The target is an acyltransferase from an unclassified Collinsella.

Target sequence: MNRIAKALKWGASALRVLRVRIVAGNRLKIASGKPLYLGKGTRLILGEGASLSIGAGVYLSPECIVQVNKGATLVLEDGVYMNEGCRVTVVESARIGADTLLGPNVQIYDHDHEFDRRGG

Starting minibinder sequence: MSKKKRAKFSGKDFSLEVEFDEEFEDLSYILRDKDGNVIEREISLDISPEVIKEVIEEAIAALSRAGVPEDVVKKVKKFFEEAAKEFLK

Co-folded model of the target and the binder:
């Protein structure tokens, strides 16, 4: 990918980040530092009182879905990378650890996960 | 002229604002209860023509699960399909 195409890709992402901030309001927090990448077709769903916290350098490839249900909290720690078509759906609360890489089309639901039930 | 298509729907227990932004190809909604509190909000960003129908179906399914009556869900579906019509040409 040449330098011009890379700049356009990140410019489009910056505009996507701006637009998602407008819809999500103060329910979305994004860490300063390395910028968040939002790919084409990214989808965010926030229920009543839901909170999403995104660390530095998080990268959401195209077609990722992030859903945080009523009263739940999702934390994507620094450097989390979601490949194309990944979905994360949180019913209670979840944290995806720093530098975690999700392969393409991974589907995470916190009621089937280890970190919510084990972390108490 | 307008780059954003918007509609409002309401019932005794809810209000719903829906939008399709033709400039960015975004689909979004904000669902509120009778007191104005946000029950749910969604945005799908920069939707490609190949997936717009799936995005619409998933959005109306989310509204149905959130308690929006079926007659309103059908109107929302029609709204998004019509708003996205020029995008699908």
């Amino acid at each position: 990918m040449n330098r011009i195409a890379k700049a356009l890709k990140w410019g489009a992402s910056a505009l996507r980040v701006l637009r998602v901030r407008i819809v999500a309001g103060n329910r979305l927090k994004i860490a300063s530092g390395k910028p968040l990448y939002l790919g084409k077709g990214t989808r965010l769903i926030l229920g009543e009182g839901a909170s999403l916290s995104i660390g530095a350098g998080v990268y959401l490839s195209p077609e990722c879905i992030v859903q945080v249900n009523k009263g739940a909290t999702l934390v994507l720690e620094d450097g989390v990378y979601m490949n194309e078509g990944c979905r994360v759906t949180v019913v209670e609360s979840a944290r995806i650890g720093a530098d975690t890489l999700l392969g393409p089309n991974v589907q995470i639901y916190d009621h089937d996960h280890e970190f919510d039930r084990r972390g108490g | 002229m307008s780059k954003k298509k918007r509609a409002k729907f309401s019932g005794k227990d809810f209000s719903l604002e829906v939008e399709f932004d033709e400039e960015f190809e975004d689909l979004s909604y904000i669902l509120r209860d009778k007191d104005g509190n946000v029950i749910e909000r969604e945005i799908s960003l920069d939707i490609s023509p190949e997936v717009i129908k799936e995005v619409i179906e998933e959005a109306i399914a989310a509204l149905s699960r959130a308690g929006v009556p079926e007659d309103v869900v059908k109107k929302v579906k029609k709204f998004f399909e019509e708003a996205a019509k020029e995008f699908l040409k």

All structures and binding outcomes here came from computed models of the complex, not from measurements.

## Step 1: Asp26Glu, Glu40Tyr, Glu58Ile

Binder Asp26 and Glu58 formed salt bridges with target Arg19 and Arg43 respectively, and Glu40 lay against target Ile45. Changing all three was predicted to be very harmful. No reliable binding mode emerged, and no single mutation could be blamed.

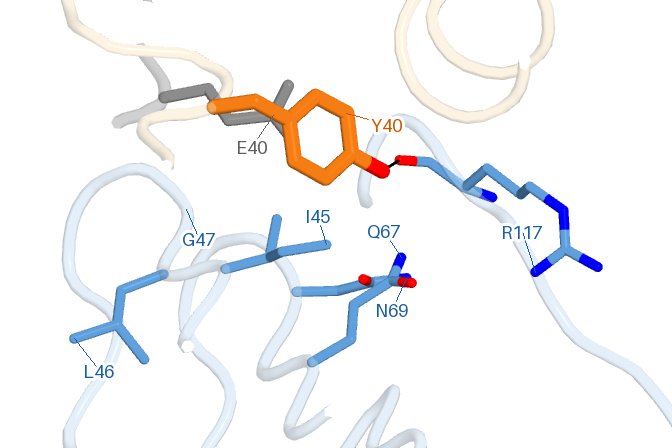
Glu40Tyr near target Ile45, Gly47 and Gln67, with the old side chain gray, the new one orange and target residues blue. In every panel, a dashed line is a polar contact in that particular model; the discussion ignores those that don't recur across predictions.

## Step 2: Arg41Glu

Binder Arg41, on the fourth strand, hydrogen-bonded to the backbone of target Val23 and Ala24 and rested against them and Leu46. The charge reversal was predicted to do severe harm. Glutamate kept the backbone pairing with target Leu46 and gained a salt bridge to Arg27, but could not donate arginine's hydrogen bonds. The backbone carbonyls ending that target helix probably prefer a positive neighbor.

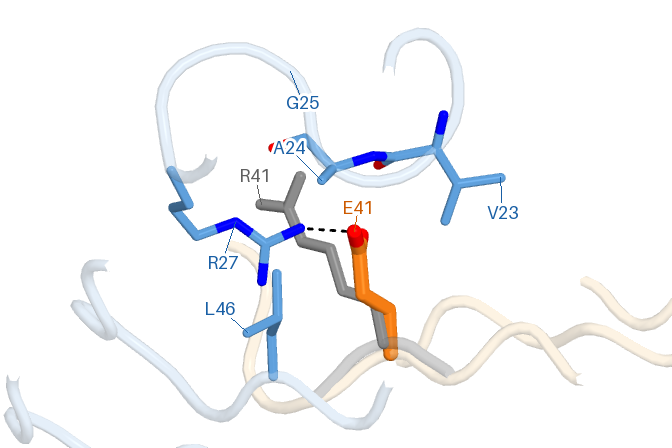
Arg41Glu beside target Val23, Ala24 and Arg27.

## Step 3: Glu40Gln

Binder Glu40 touched target Ile45 from the same strand. Swapping acid for amide was predicted to be helpful, and this design became the incumbent. Gln40 also reached target Gly47, and an uncharged group plausibly suited that nonpolar patch better. Elsewhere, binder Asp46 and Glu54 gained salt bridges to target Arg19 and Arg43, and binder Asp33 no longer sat close to the like-charged target Glu48, although binder Arg41 lost target Ala24.

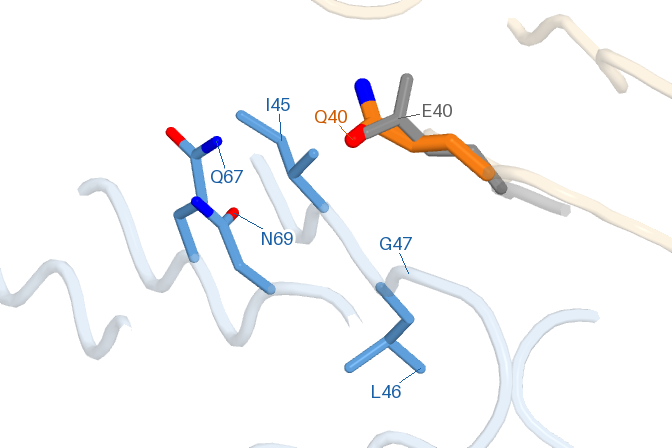
Glu40Gln beside target Ile45 and Gly47.

## Step 4: Arg41Glu

Binder Arg41 now touched target Val23 and paired with the Leu46 backbone. Here too, glutamate was predicted to be very harmful. It again bridged to target Arg27, but the binder's newly gained salt bridges disappeared and its Asp33 returned to the vicinity of target Glu48, suggesting a disturbance beyond the mutated site.

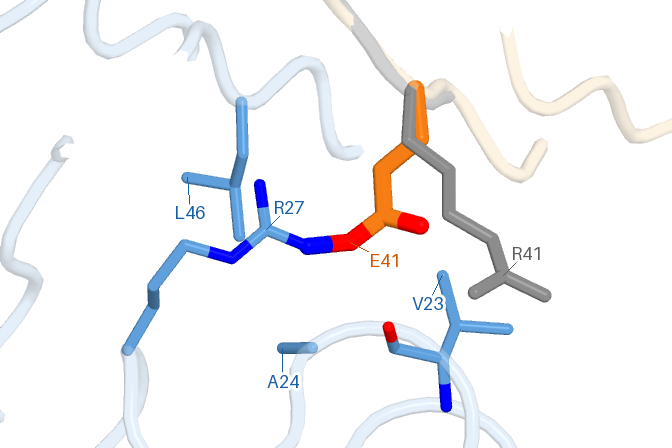
Arg41Glu with target Val23, Arg27 and Leu46.

## Step 5: Ser44Lys, Glu54Asp, Glu58Lys

Binder Ser44 hydrogen-bonded to target Arg43, and Glu54, on the first helix, formed a salt bridge with it. Binder Glu58 contacted target Ile45 and Gln67. The prediction for this set was strongly harmful, with no dependable placement of the binder. Lysines near target Arg43 may have been repelled, though none of the mutations was isolated.

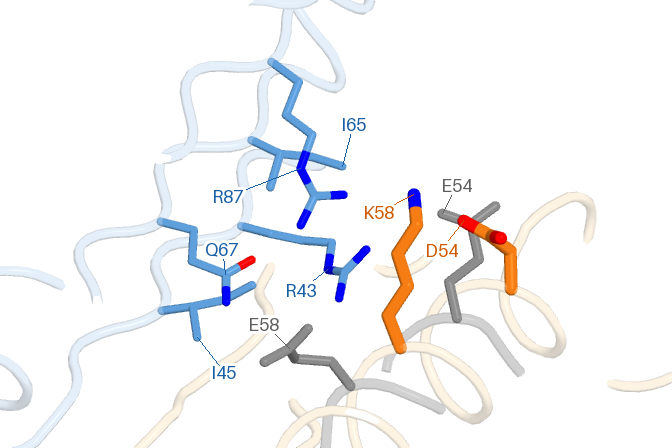
Glu58Lys and Glu54Asp near target Arg43, Ile45 and Gln67, with the variant laid onto the earlier design's pose.

## Step 6: Leu45Ile

Binder Leu45 nestled against target Arg16, Arg19 and Val20, while its backbone paired with Gly41 and Thr42. The isomer was predicted to be harmful. Isoleucine retained the pairing but lost target Arg19, probably because branching nearer the backbone fitted this spot less well.

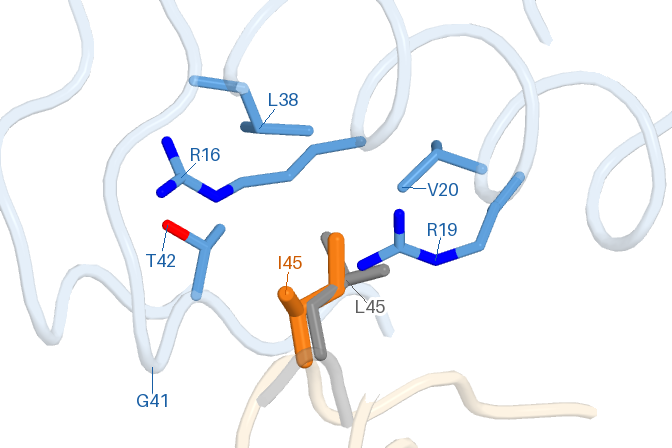
Leu45Ile among target Arg16, Arg19 and Val20.

## Step 7: Val38Pro

Binder Val38, in the loop before the fourth strand, only grazed target Arg27 and Glu48. Proline was predicted to be highly harmful. It still brushed target Glu48, but binder Arg41 lost target Val23, and binder Leu45 lost target Arg19. Proline's constrained backbone may have displaced the strand that followed.

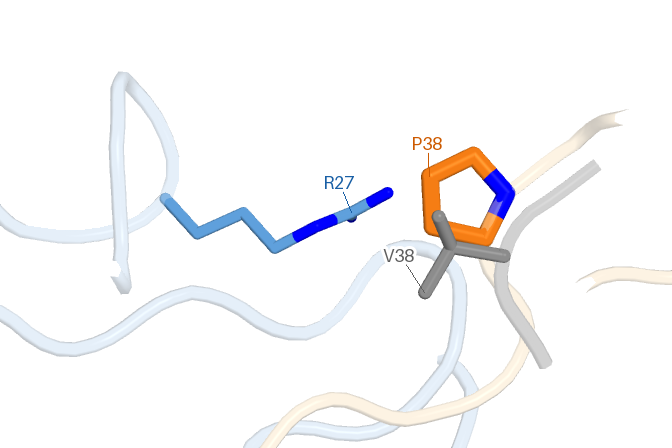
Val38Pro near target Arg27.

## Step 8: Ser44Ala, Glu58Asp, Lys89Gln

Binder Ser44 hydrogen-bonded to target Arg43, Glu58 contacted target Ile45 and Gln67, and the terminal Lys89 had no lasting partner. Together the mutations were predicted to be helpful, and all were carried into the new incumbent. Ala44 still touched target Arg43, Asp58 formed a salt bridge with it, and Gln89 stayed clear of the target. Binder Arg41 also regained target Ala24. The acid's new pairing may have contributed, but credit belonged to the whole set.

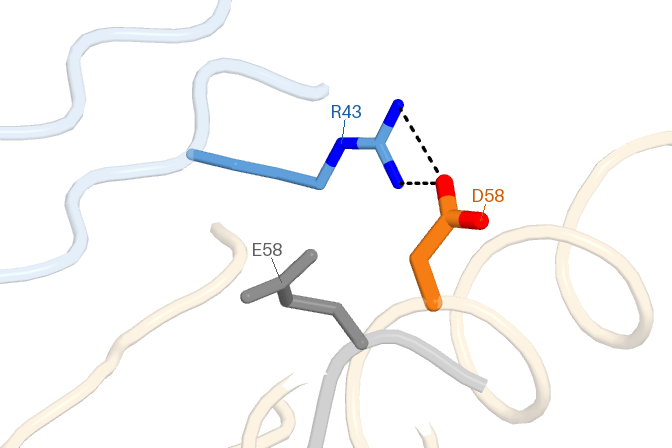
Glu58Asp beside target Arg43, with the old binder laid onto the new pose.

## Step 9: Gln40Leu, Arg41Glu, Val51Lys

Binder Gln40 lay on target Ile45, Arg41 engaged target Val23, Ala24 and Leu46, and the loop residue Val51 skimmed target Glu63. This combination was predicted to be harmless but no better, so the incumbent stayed. Leu40 kept target Ile45, Glu41 bridged to target Arg27, and Lys51 settled against target Glu63. A greasier contact at 40 or a favorable charge at 51 may have offset losing the arginine.

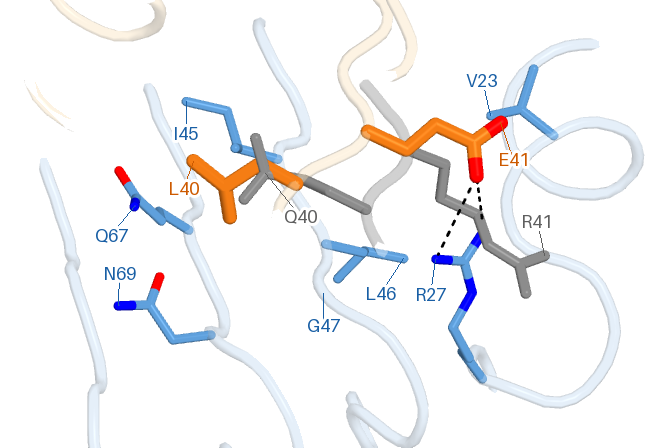
Arg41Glu and Gln40Leu near target Val23, Arg27 and Ile45.

## Step 10: Arg41Glu

Binder Arg41, anchored at target Val23 and Ala24, was now changed alone in the same incumbent. The predicted effect was harmful, though milder than in steps 2 and 4. The salt bridge to target Arg27 formed again, while binder Ile43 lost target Arg19 and Val20. This supported the inference that the accompanying mutations had compensated in step 9.

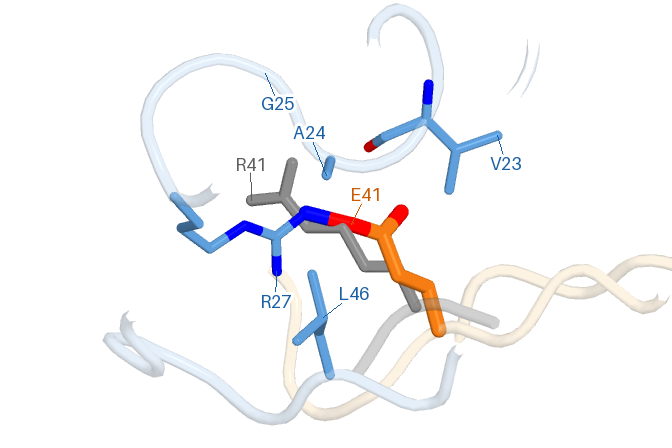
Arg41Glu near target Val23, Ala24 and Arg27.

## Step 11: Phe24Trp, Glu42Ile, Ile43Leu

Binder Phe24 leaned on target Arg19 from a loop, Glu42 touched target Ile45, and Ile43 contacted target Arg19, Val20 and Val23. Heavy harm was predicted for the trio, and the complex could not be modelled with confidence. Altered shapes against the target helix were one possible cause, but the effects could not be separated.

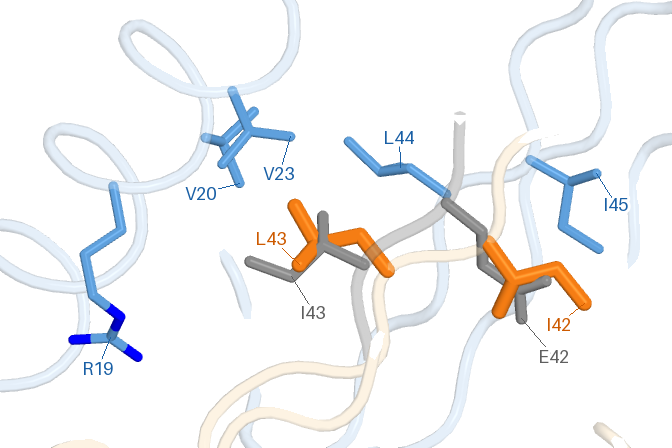
Ile43Leu and Glu42Ile near target Arg19, Val20, Val23 and Ile45.

## Step 12: Ala66Asn

Binder Ala66, on the first helix, made no persistent target contact. Asparagine was predicted to be harmless, with no gain, and was not kept. It also stayed off the target, which probably explained the tolerance.

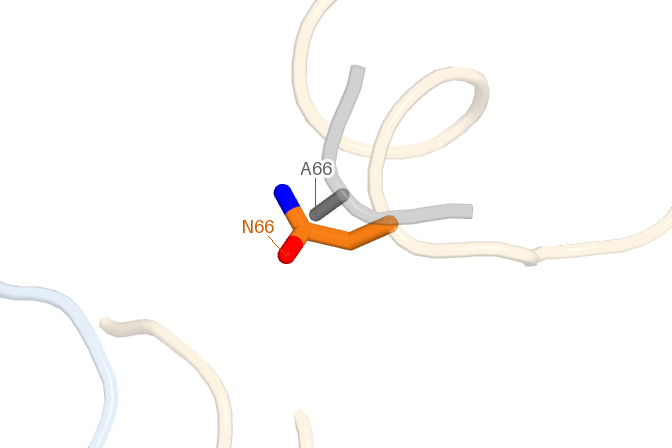
Ala66Asn, with no target residue close enough to be drawn.

## Step 13: Phe24Asp, Glu42Gly, Leu45Glu

Binder Phe24 touched target Arg19, Glu42 touched target Ile45, and Leu45 lay against target Arg16 and Arg19. These mutations were predicted to be severely harmful, leaving no trustworthy docked structure. Acids might seem natural partners for arginines, but the replaced hydrophobic residues probably covered their nonpolar stems. The glycine could equally have been responsible.

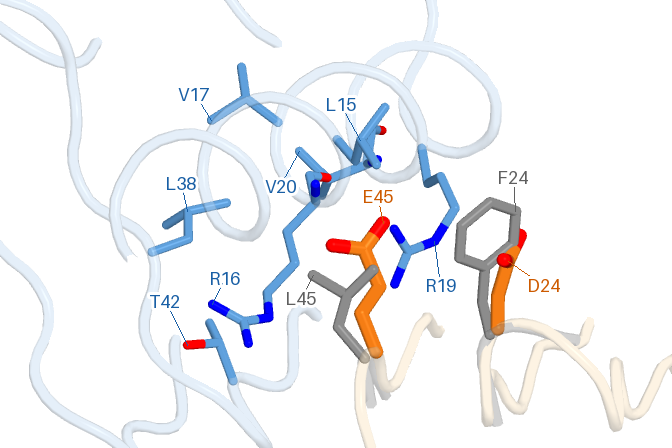
Leu45Glu and Phe24Asp near target Arg16, Arg19 and Val20, with the variant laid onto the earlier design's pose.

## Step 14: Asp26Glu, Val38His, Gln40Arg

Binder Asp26, on the third strand, bridged to target Arg19, while Val38 brushed target Glu48 and Gln40 touched target Ile45. The set was predicted to be very harmful, and the binder's position became uncertain, leaving no contacts to explain why. Asp26Glu had also featured in step 1, but was never tried alone.

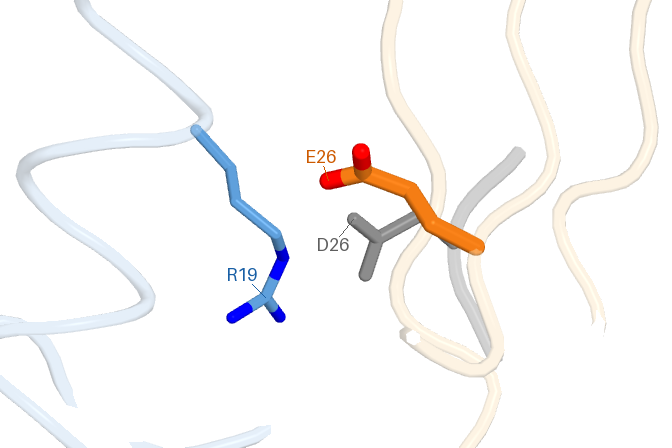
Asp26Glu near target Arg19, with the variant laid onto the earlier design's pose.

## Step 15: Glu42Gly

Binder Glu42 rested on target Ile45 from the middle of the fourth strand. Removing its side chain was predicted to be strongly harmful. Glycine made only faint contact with target Leu44 and Ile45, and binder Ile43 lost target Arg19 and Val20. Glycine favors strands poorly, so it probably loosened the backbone as well as uncovering target Ile45.

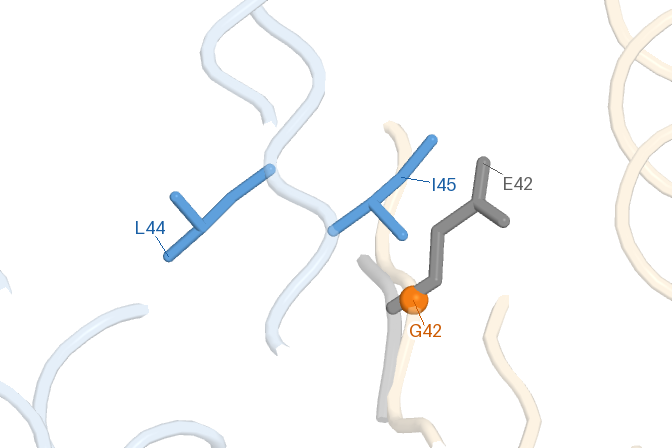
Glu42Gly beside target Leu44 and Ile45.

## Step 16: Arg41Tyr

Binder Arg41 hydrogen-bonded to the backbone of target Val23 and Ala24. An aromatic replacement was predicted to cause major harm. Tyrosine touched both residues, plus target Arg27 and Leu46, but lacked those hydrogen bonds. Binder Ile43 also lost target Arg19, Val20 and Val23, suggesting that the ring wedged the strand away from the helix.

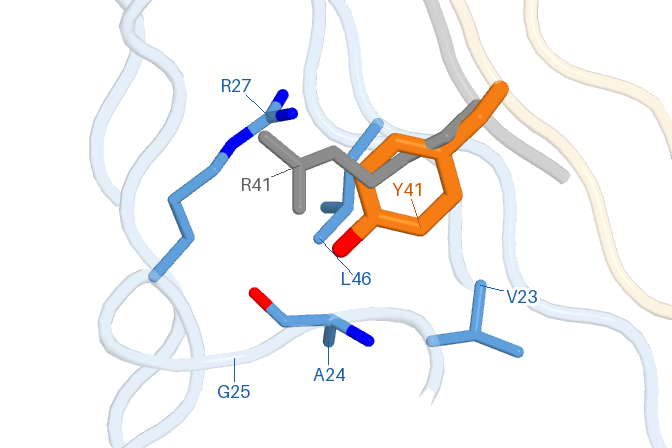
Arg41Tyr among target Val23, Ala24, Arg27 and Leu46.

## Step 17: Gln40Tyr, Glu42Gly, Ser48Gly

Binder Gln40 and Glu42 both touched target Ile45, and the loop residue Ser48 lightly contacted target Lys40 and Glu63. The three mutations were predicted to be very harmful. Tyr40 kept target Ile45, but both glycines made only glancing contacts, and binder Arg41 lost target Ala24. Glu42Gly alone had been enough for a large predicted loss, so the other two could not be judged.

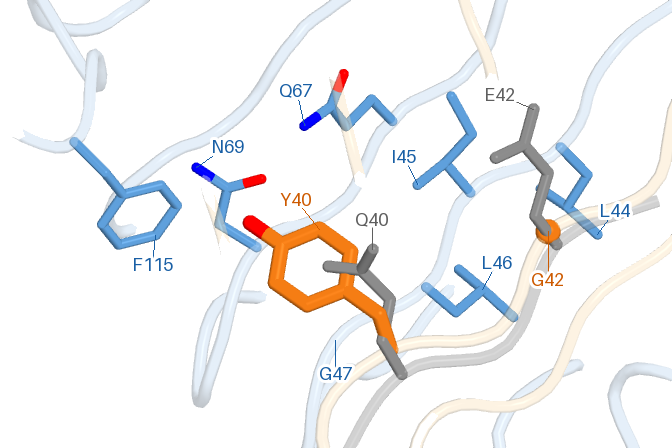
Gln40Tyr and Glu42Gly near target Leu44, Ile45 and Gly47.

## What this target favors

The best design came from step 8 and carried Glu40Gln, Ser44Ala, Glu58Asp and Lys89Gln. It was predicted to bind better than the start, through a confidently modelled interface.

Final sequence: MSKKKRAKFSGKDFSLEVEFDEEFEDLSYILRDKDGNVIQREIALDISPEVIKEVIEDAIAALSRAGVPEDVVKKVKKFFEEAAKEFLQ

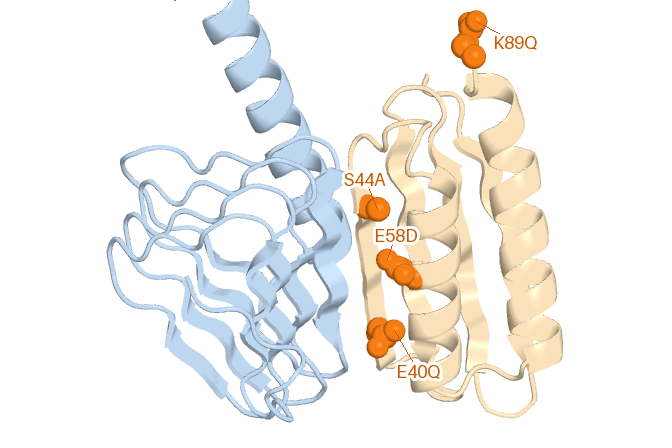
The final complex, with the target pale blue, the binder pale orange and side chains that differ from the start as orange spheres.

The predictions favored a binder whose fourth strand, with the adjoining Asp46, paired backbone to backbone with the target from Gly41 to Glu48. Facing the target helix, they favored binder Arg41 at Val23 and Ala24, and leucine over isoleucine at binder position 45. Binder Ile43 lay between them, and its helix contacts thinned in several harmful variants. Facing target Ile45, they favored neutral glutamine over glutamate at binder position 40, and a side chain at 42.

Around this core, the best model placed acids against target bases: binder Asp26 with Arg19, Asp46 with Arg16 and Lys40, and Asp58 with Arg43. Binder Phe24 covered target Arg19, and Ala44 and Val55 touched target Arg43, though none of these supporting positions was varied alone.

The predictions argued against proline at binder position 38, glycine at 42, and tyrosine or an uncompensated glutamate at 41. A new salt bridge or a broader contact did not, by itself, make up for replacing that arginine.